# Substitutions in an antibody Fv designed against a mobile element protein

The target was a mobile element protein from Candidatus Enterovibrio escacola.

Target sequence: MTNILNWPDYNVSQVHESEYDYQVYAELKCPPSFCIHCYTSDLVGFGKRTEILMDIPMHGKRVGIHLNRKRFKCQSCNKTFYELVSRKDEKRRMTKRLIEYIERES

Starting Fv, with its heavy chain (HC) and light chain (LC) each numbered sequentially: VH: QVQLVETGGGLVQPGGSLRLSCEASEITFSDYPMTWVRQAPGKGLEWVSLINQLKKSDLSDSLKGRFTVSRDNSKNTMNLEMNSLRAGDTAVYYCARLSPGEELKIDVWGQGTTVTVSS VL: AIQLTQSPSSLSASVGDRVTITCQATHDTYLGANWYQQKPGKAPKLLIYDSSTLETGVPSRFSGSGFGTTFTFTISSLQPEDIATYFCHQPDSSEQIFGPGTKVEIK

All structures, and the effect of every substitution, were computed predictions rather than measurements.

## 1. HC Q53F

As far as predicted binding went, HC Q53F was neutral. The glutamine, in CDR-H2, had hydrogen-bonded to the backbone of target H37 and rested against target C38. Phenylalanine could not make that bond, but its ring spread across target H37, C38, C77 and K79. Meanwhile, HC S99, P100 and G101 in CDR-H3 lost their contacts with target Y39, H37 and I36, respectively. Broader packing in one loop may have offset the losses in the other. The parent sequence was kept.

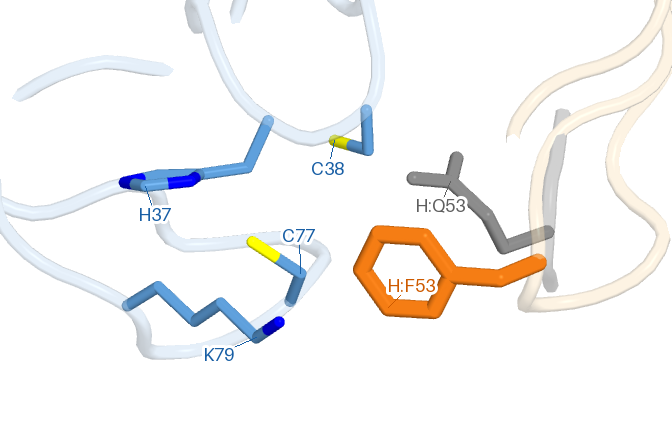
HC Q53F, with the old side chain in gray, the new one in orange, and target H37, C38, C77 and K79 in blue. Throughout, dashed lines are the polar contacts of just the one model drawn; a bond that most other predictions lack is treated as absent in the text.

## 2. LC D92N and LC S94V

Predicted affinity for the variant carrying LC D92N and LC S94V went up. Both positions lie in CDR-L3. The asparagine only grazed target S33 and F34, as the aspartate had, and the valine preserved the serine's main-chain hydrogen bond with target Y39, which needs no side-chain hydroxyl. These unchanged contacts did not explain the gain, and neither substitution could be credited alone. The pair was carried into the parent sequence.

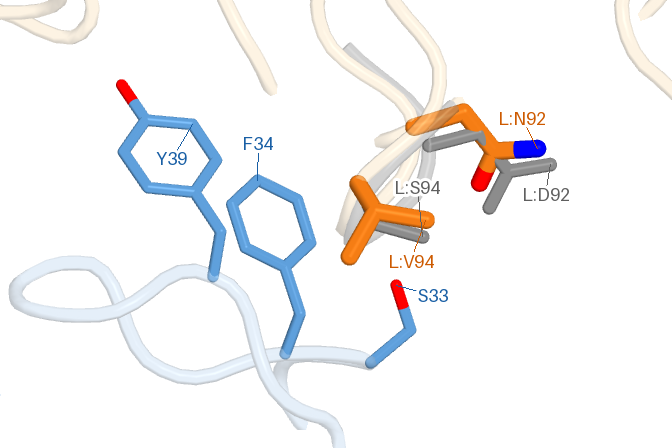
LC D92N and LC S94V beside target S33, F34 and Y39.

## 3. HC E102L

After HC E102L, the binder showed a large loss in predicted affinity relative to the parent sequence. The CDR-H3 glutamate had lain against target L84, close to the like charge of target E90. On paper, leucine removes a repulsion and suits a hydrophobic neighbor, yet the variant could not be placed reliably on the target. The old contacts did not account for this, although the loop may need a polar residue here. The glutamate stayed.

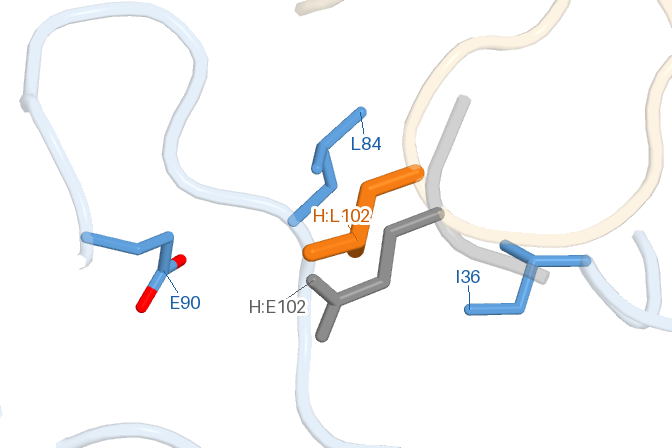
HC E102L with target I36, L84 and E90.

## 4. HC L98F

The HC L98F variant was compared with the parent sequence, and its modelled binding was judged worse. Both side chains at this CDR-H3 position packed against target Y39. With phenylalanine, however, HC S99 lost its backbone hydrogen bond to that tyrosine, and LC P91 came away from target F34. The larger, stiffer ring probably disturbed a fit that leucine already satisfied, and it was not retained.

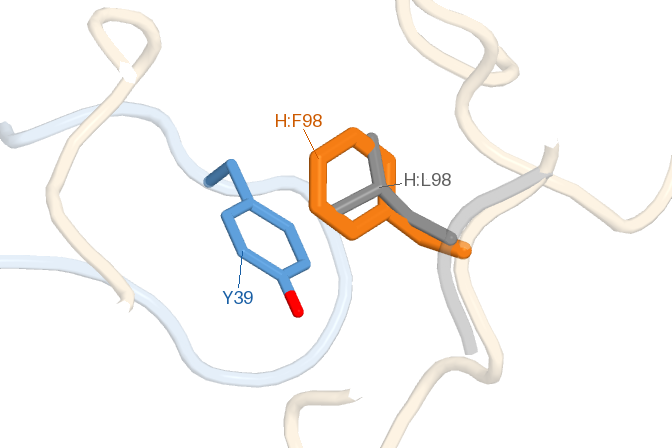
HC L98F next to target Y39.

## 5. LC N92Y

The prediction for LC N92Y was essentially unaltered binding. The asparagine had only brushed target S33 and F34, and the tyrosine found no lasting contact at all. An aromatic ring offers plenty of surface to bury, but this CDR-L3 position apparently gave it nothing to lie against. The parent sequence kept its asparagine.

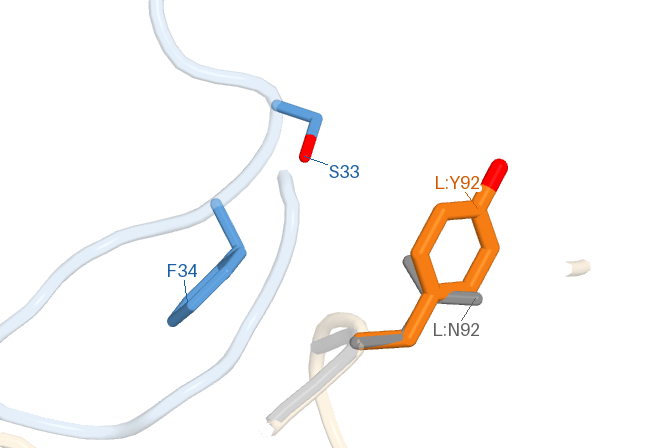
LC N92Y with target S33 and F34.

## 6. LC S93L

For predicted binding, LC S93L was strongly detrimental. The CDR-L3 serine had nestled against target F34 while hydrogen-bonding to the backbone of target Y39. With leucine, no dependable binding arrangement emerged. Leucine is bulkier and has no hydroxyl, so it may have crowded the target's main chain while offering it no polar partner. The substitution was dropped.

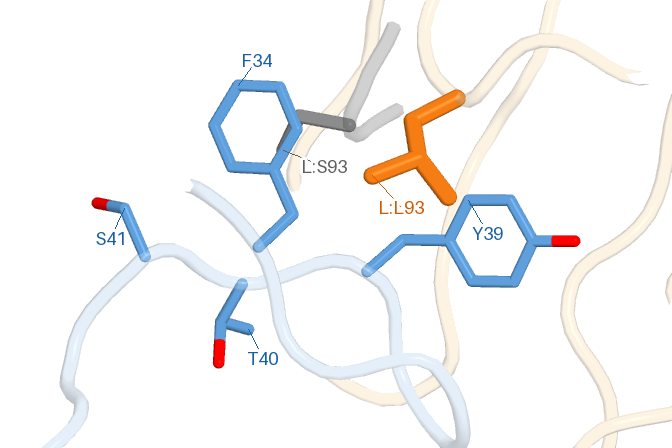
LC S93L alongside target F34, Y39, T40 and S41.

## 7. HC S99L and HC E102F

Predicted affinity went down when HC S99L and HC E102F were combined in CDR-H3. At HC position 99, a backbone hydrogen bond to target Y39 gave way to a glancing contact. At HC position 102, phenylalanine leaned on target L84 as glutamate had, without the like charge near target E90. The loss could not be assigned to either substitution, though it again gave no support to a hydrophobic replacement for the glutamate. Neither was kept.

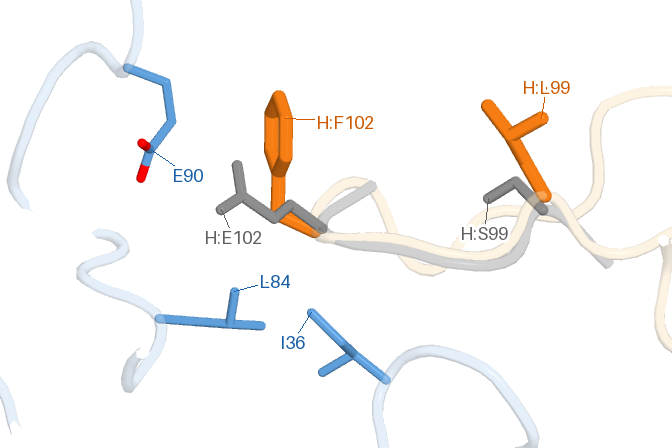
HC S99L and HC E102F, shown with target I36, L84 and E90.

## 8. LC G32Y and LC S93W

After LC G32Y and LC S93W, computed affinity fell far below that of the parent sequence. The CDR-L1 glycine had skimmed target S86, and the CDR-L3 serine had engaged target F34 and the backbone of target Y39. With large aromatic residues at both sites, the antibody's position on the target became uncertain. Crowding at LC position 93 would agree with the leucine result, but the tyrosine could also have contributed. Both were discarded.

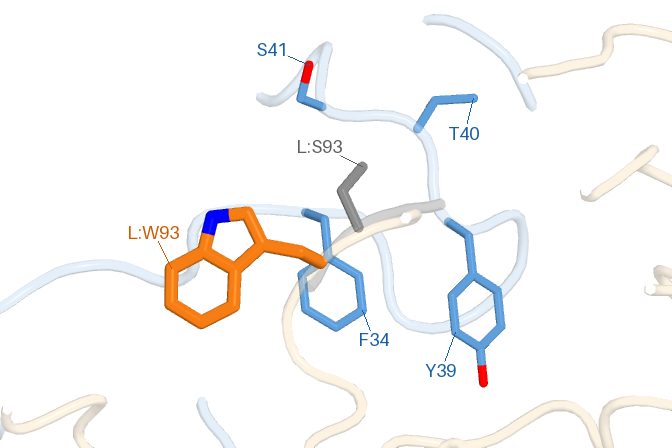
LC S93W, laid onto the parent's pose, with target F34, Y39, T40 and S41.

## 9. HC G101E

Set against the parent sequence, the HC G101E variant was predicted to bind far worse. The glycine had joined CDR-H3 to target I36 through a hydrogen bond between the two backbones, whereas the variant gave no trustworthy complex. Glycine permits close approaches and backbone angles that other residues resist, so a long, charged side chain may have prevented this pairing. The glycine remained.

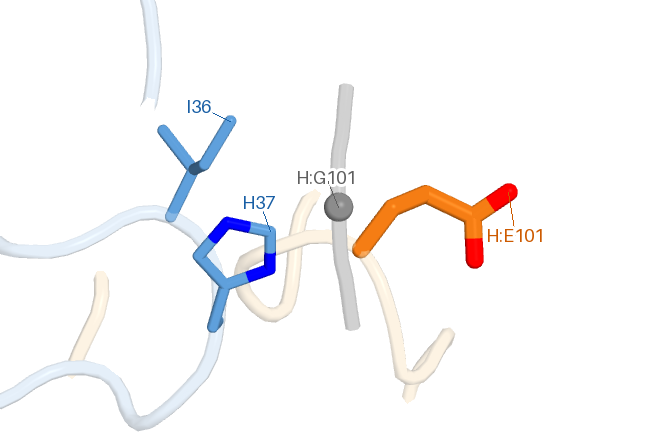
HC G101E, superimposed on the parent's pose, with target I36 and H37.

## 10. HC N52F and LC D50E

The prediction for HC N52F with LC D50E was severely impaired binding. The CDR-H2 asparagine had touched target C38 and hydrogen-bonded to its backbone. The CDR-L2 aspartate had made a hydrogen bond to target S86, plus a salt bridge and a backbone hydrogen bond to target K96. The variant's placement was too uncertain to read new contacts from. Phenylalanine lacks the amide, while glutamate keeps the charge but carries it farther out, so either could have upset the polar geometry. The parent sequence was unchanged.

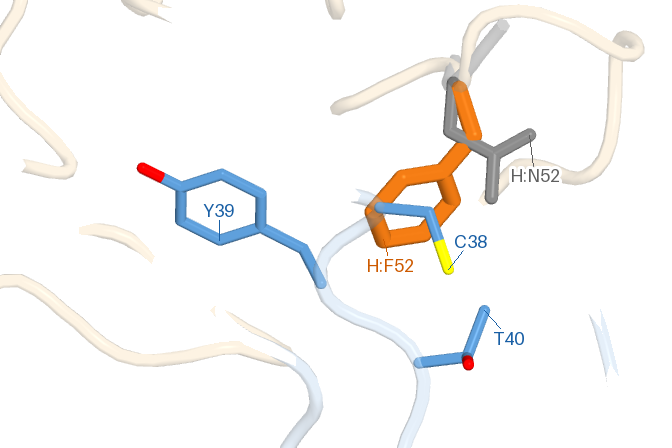
HC N52F, overlaid on the parent's pose, with target C38, Y39 and T40.

## 11. HC L50P

As far as modelled binding went, HC L50P was highly detrimental. The leucine had made only light contact with target Y39, and proline made no consistent contact. Farther along CDR-H2, HC N52 lost its hydrogen bond to target C38, HC Q53 stopped packing against that cysteine, and HC L54 left target S76. A new contact between LC L31 and target L84 did not compensate. Proline restricts the backbone and lacks an amide hydrogen, so it probably distorted the loop that followed. It was rejected.

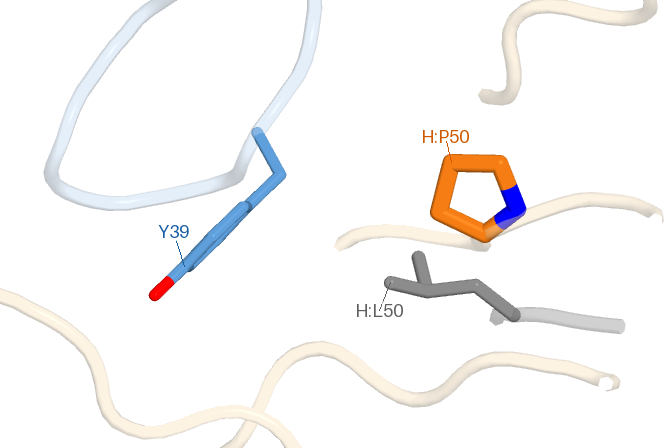
HC L50P with target Y39.

## 12. LC D28T

Predicted affinity for the LC D28T variant rose. The CDR-L1 aspartate had held a negative charge near target D9, whereas the small, neutral threonine settled against target P8 and D9. Relief of repulsion, together with this packing, was a plausible cause. Elsewhere, LC L31 gained contact with target L84, while HC S99 lost its hydrogen bond to target Y39, LC Y30 left target C30, and LC P91 left target F34. This variant became the parent sequence.

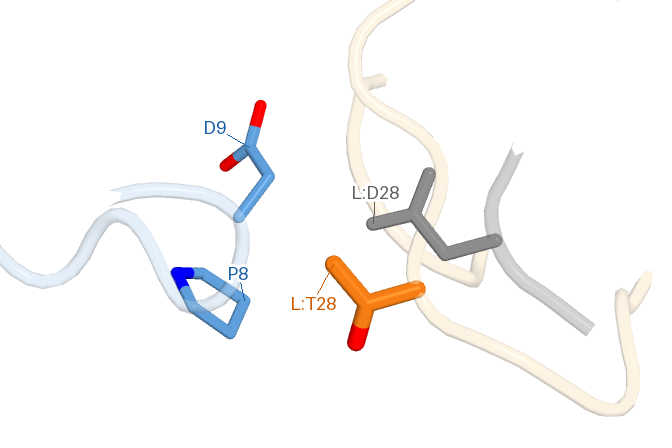
LC D28T beside target P8 and D9.

## 13. HC N52I

After HC N52I, the binder showed a steep loss in expected affinity. The asparagine had still been lying against target C38 and bonding to its backbone, but with isoleucine no convincing complex was found. A branched hydrocarbon cannot replace an amide's hydrogen bond. Unlike the earlier paired substitution, this one isolated HC position 52, and it suggested that the polar contact mattered. The asparagine was retained.

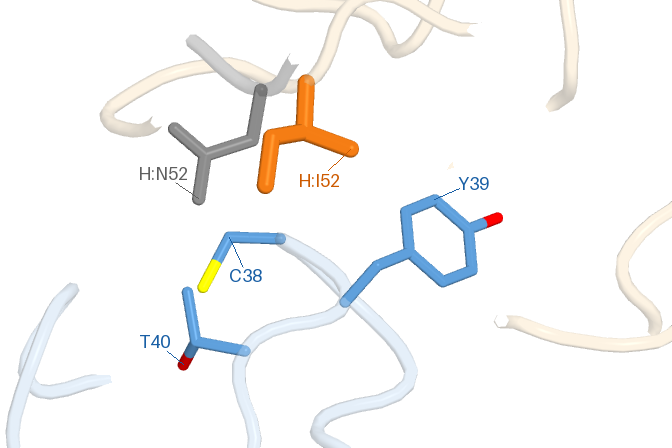
HC N52I with target C38, Y39 and T40.

## 14. LC V94P

The LC V94P variant was judged about equivalent to the parent sequence in predicted binding. By this stage the valine only grazed target F34 and Y39, and proline had no persistent contact. LC S93 regained its contacts with target F34 and the backbone of target Y39, and LC Y30 returned to target C30. In exchange, LC T28 left target P8 and D9, and LC G32 lost a backbone hydrogen bond to target S86. These shifts seemed to cancel, and the valine stayed.

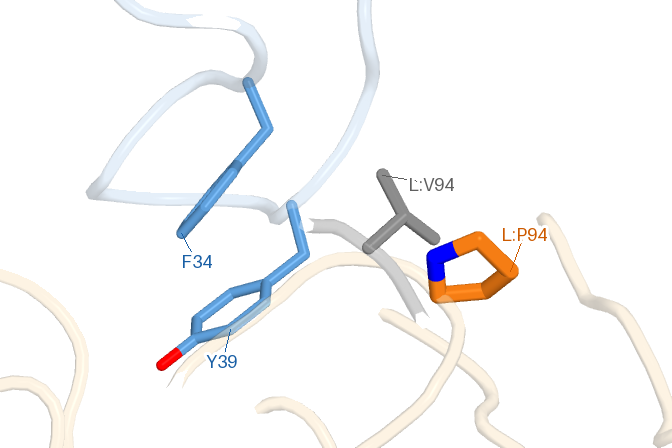
LC V94P with target F34 and Y39.

## 15. LC Y30I and LC D50Y

Modelling of LC Y30I with LC D50Y indicated impaired binding. In CDR-L1, tyrosine had spanned target D9, L28 and P32, but the smaller isoleucine reached only target L28. In CDR-L2, the new tyrosine packed against target L84 and S86 and hydrogen-bonded to the backbone of target V85 and S86, at the cost of the salt bridge to target K96.

LC S52 picked up a hydrogen bond to that lysine and LC P91 met target F34 and Y39, but HC L50, HC L104 and LC T28 lost their packing against target Y39, F34 and P8, respectively. The missing ring, the missing salt bridge or both may have outweighed the gains. Neither substitution was carried forward.

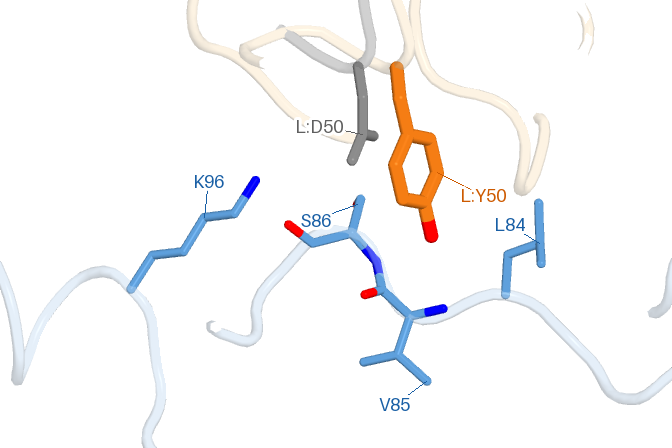
LC D50Y among target L84, V85, S86 and K96.

## 16. LC N92E

In terms of predicted binding, LC N92E was beneficial. Like asparagine, glutamate made only marginal contact with target S33 and F34, so the contacts left the gain unexplained. It did restore a negative charge at this CDR-L3 position, which cautioned against attributing the second variant's gain to charge removal. The substitution entered the parent sequence.

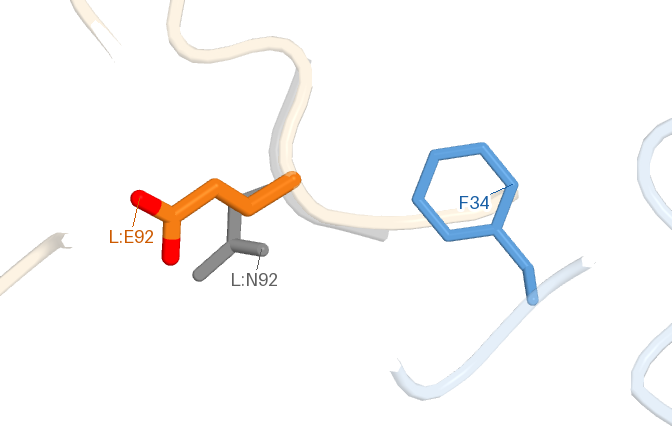
LC N92E near target F34.

## The final design and what the target favored

The best design combined LC D28T, LC S94V and LC D92E, the last reached by way of asparagine, with an unchanged HC. It was predicted to bind far better than the starting Fv, and its interface was modelled with confidence.

Final sequence: VH: QVQLVETGGGLVQPGGSLRLSCEASEITFSDYPMTWVRQAPGKGLEWVSLINQLKKSDLSDSLKGRFTVSRDNSKNTMNLEMNSLRAGDTAVYYCARLSPGEELKIDVWGQGTTVTVSS VL: AIQLTQSPSSLSASVGDRVTITCQATHTTYLGANWYQQKPGKAPKLLIYDSSTLETGVPSRFSGSGFGTTFTFTISSLQPEDIATYFCHQPESVEQIFGPGTKVEIK

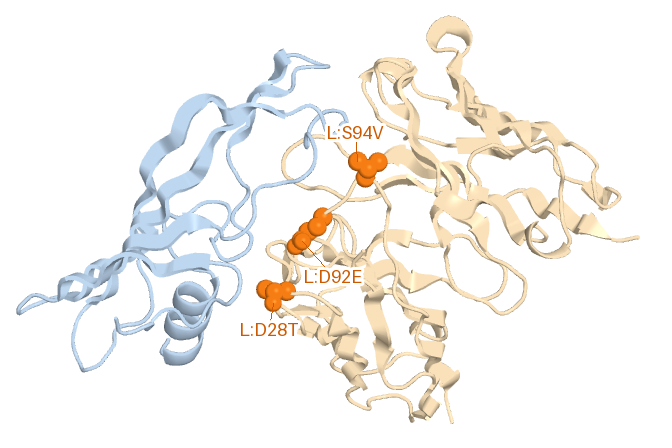
The whole final complex, with the target in pale blue, the binder in pale orange, and side chains that differ from the start as orange spheres.

The predictions favored a binder that gripped the target's loops through their backbone and covered their hydrophobic side chains. HC N52 and Q53 offered amides to the backbone of target C38 and H37, while HC G101 paired its main chain with target I36. Aliphatic residues supplied much of the packing, with HC P33, L50 and L98 around target Y39, and HC L104 against target F34, I36 and L84.

On the LC, the predictions favored a small, neutral residue at position 28 beside target D9. They also preferred keeping the aromatic LC Y30 against target L28 and the acidic LC D50 opposite target K96, although neither was changed alone. Glutamate was preferred at LC position 92 and HC position 102, for reasons the contacts did not reveal.

The substitutions to avoid, by these predictions, were hydrophobic residues at HC positions 52 and 102, added bulk at HC positions 98 and 101, and proline at HC position 50. Large residues at LC position 93 also fared badly, even though its serine was not among the final contacts. Aromatic rings at HC position 53 or LC position 92 brought no predicted benefit, so matching the local polarity and space appeared to count for more than adding surface.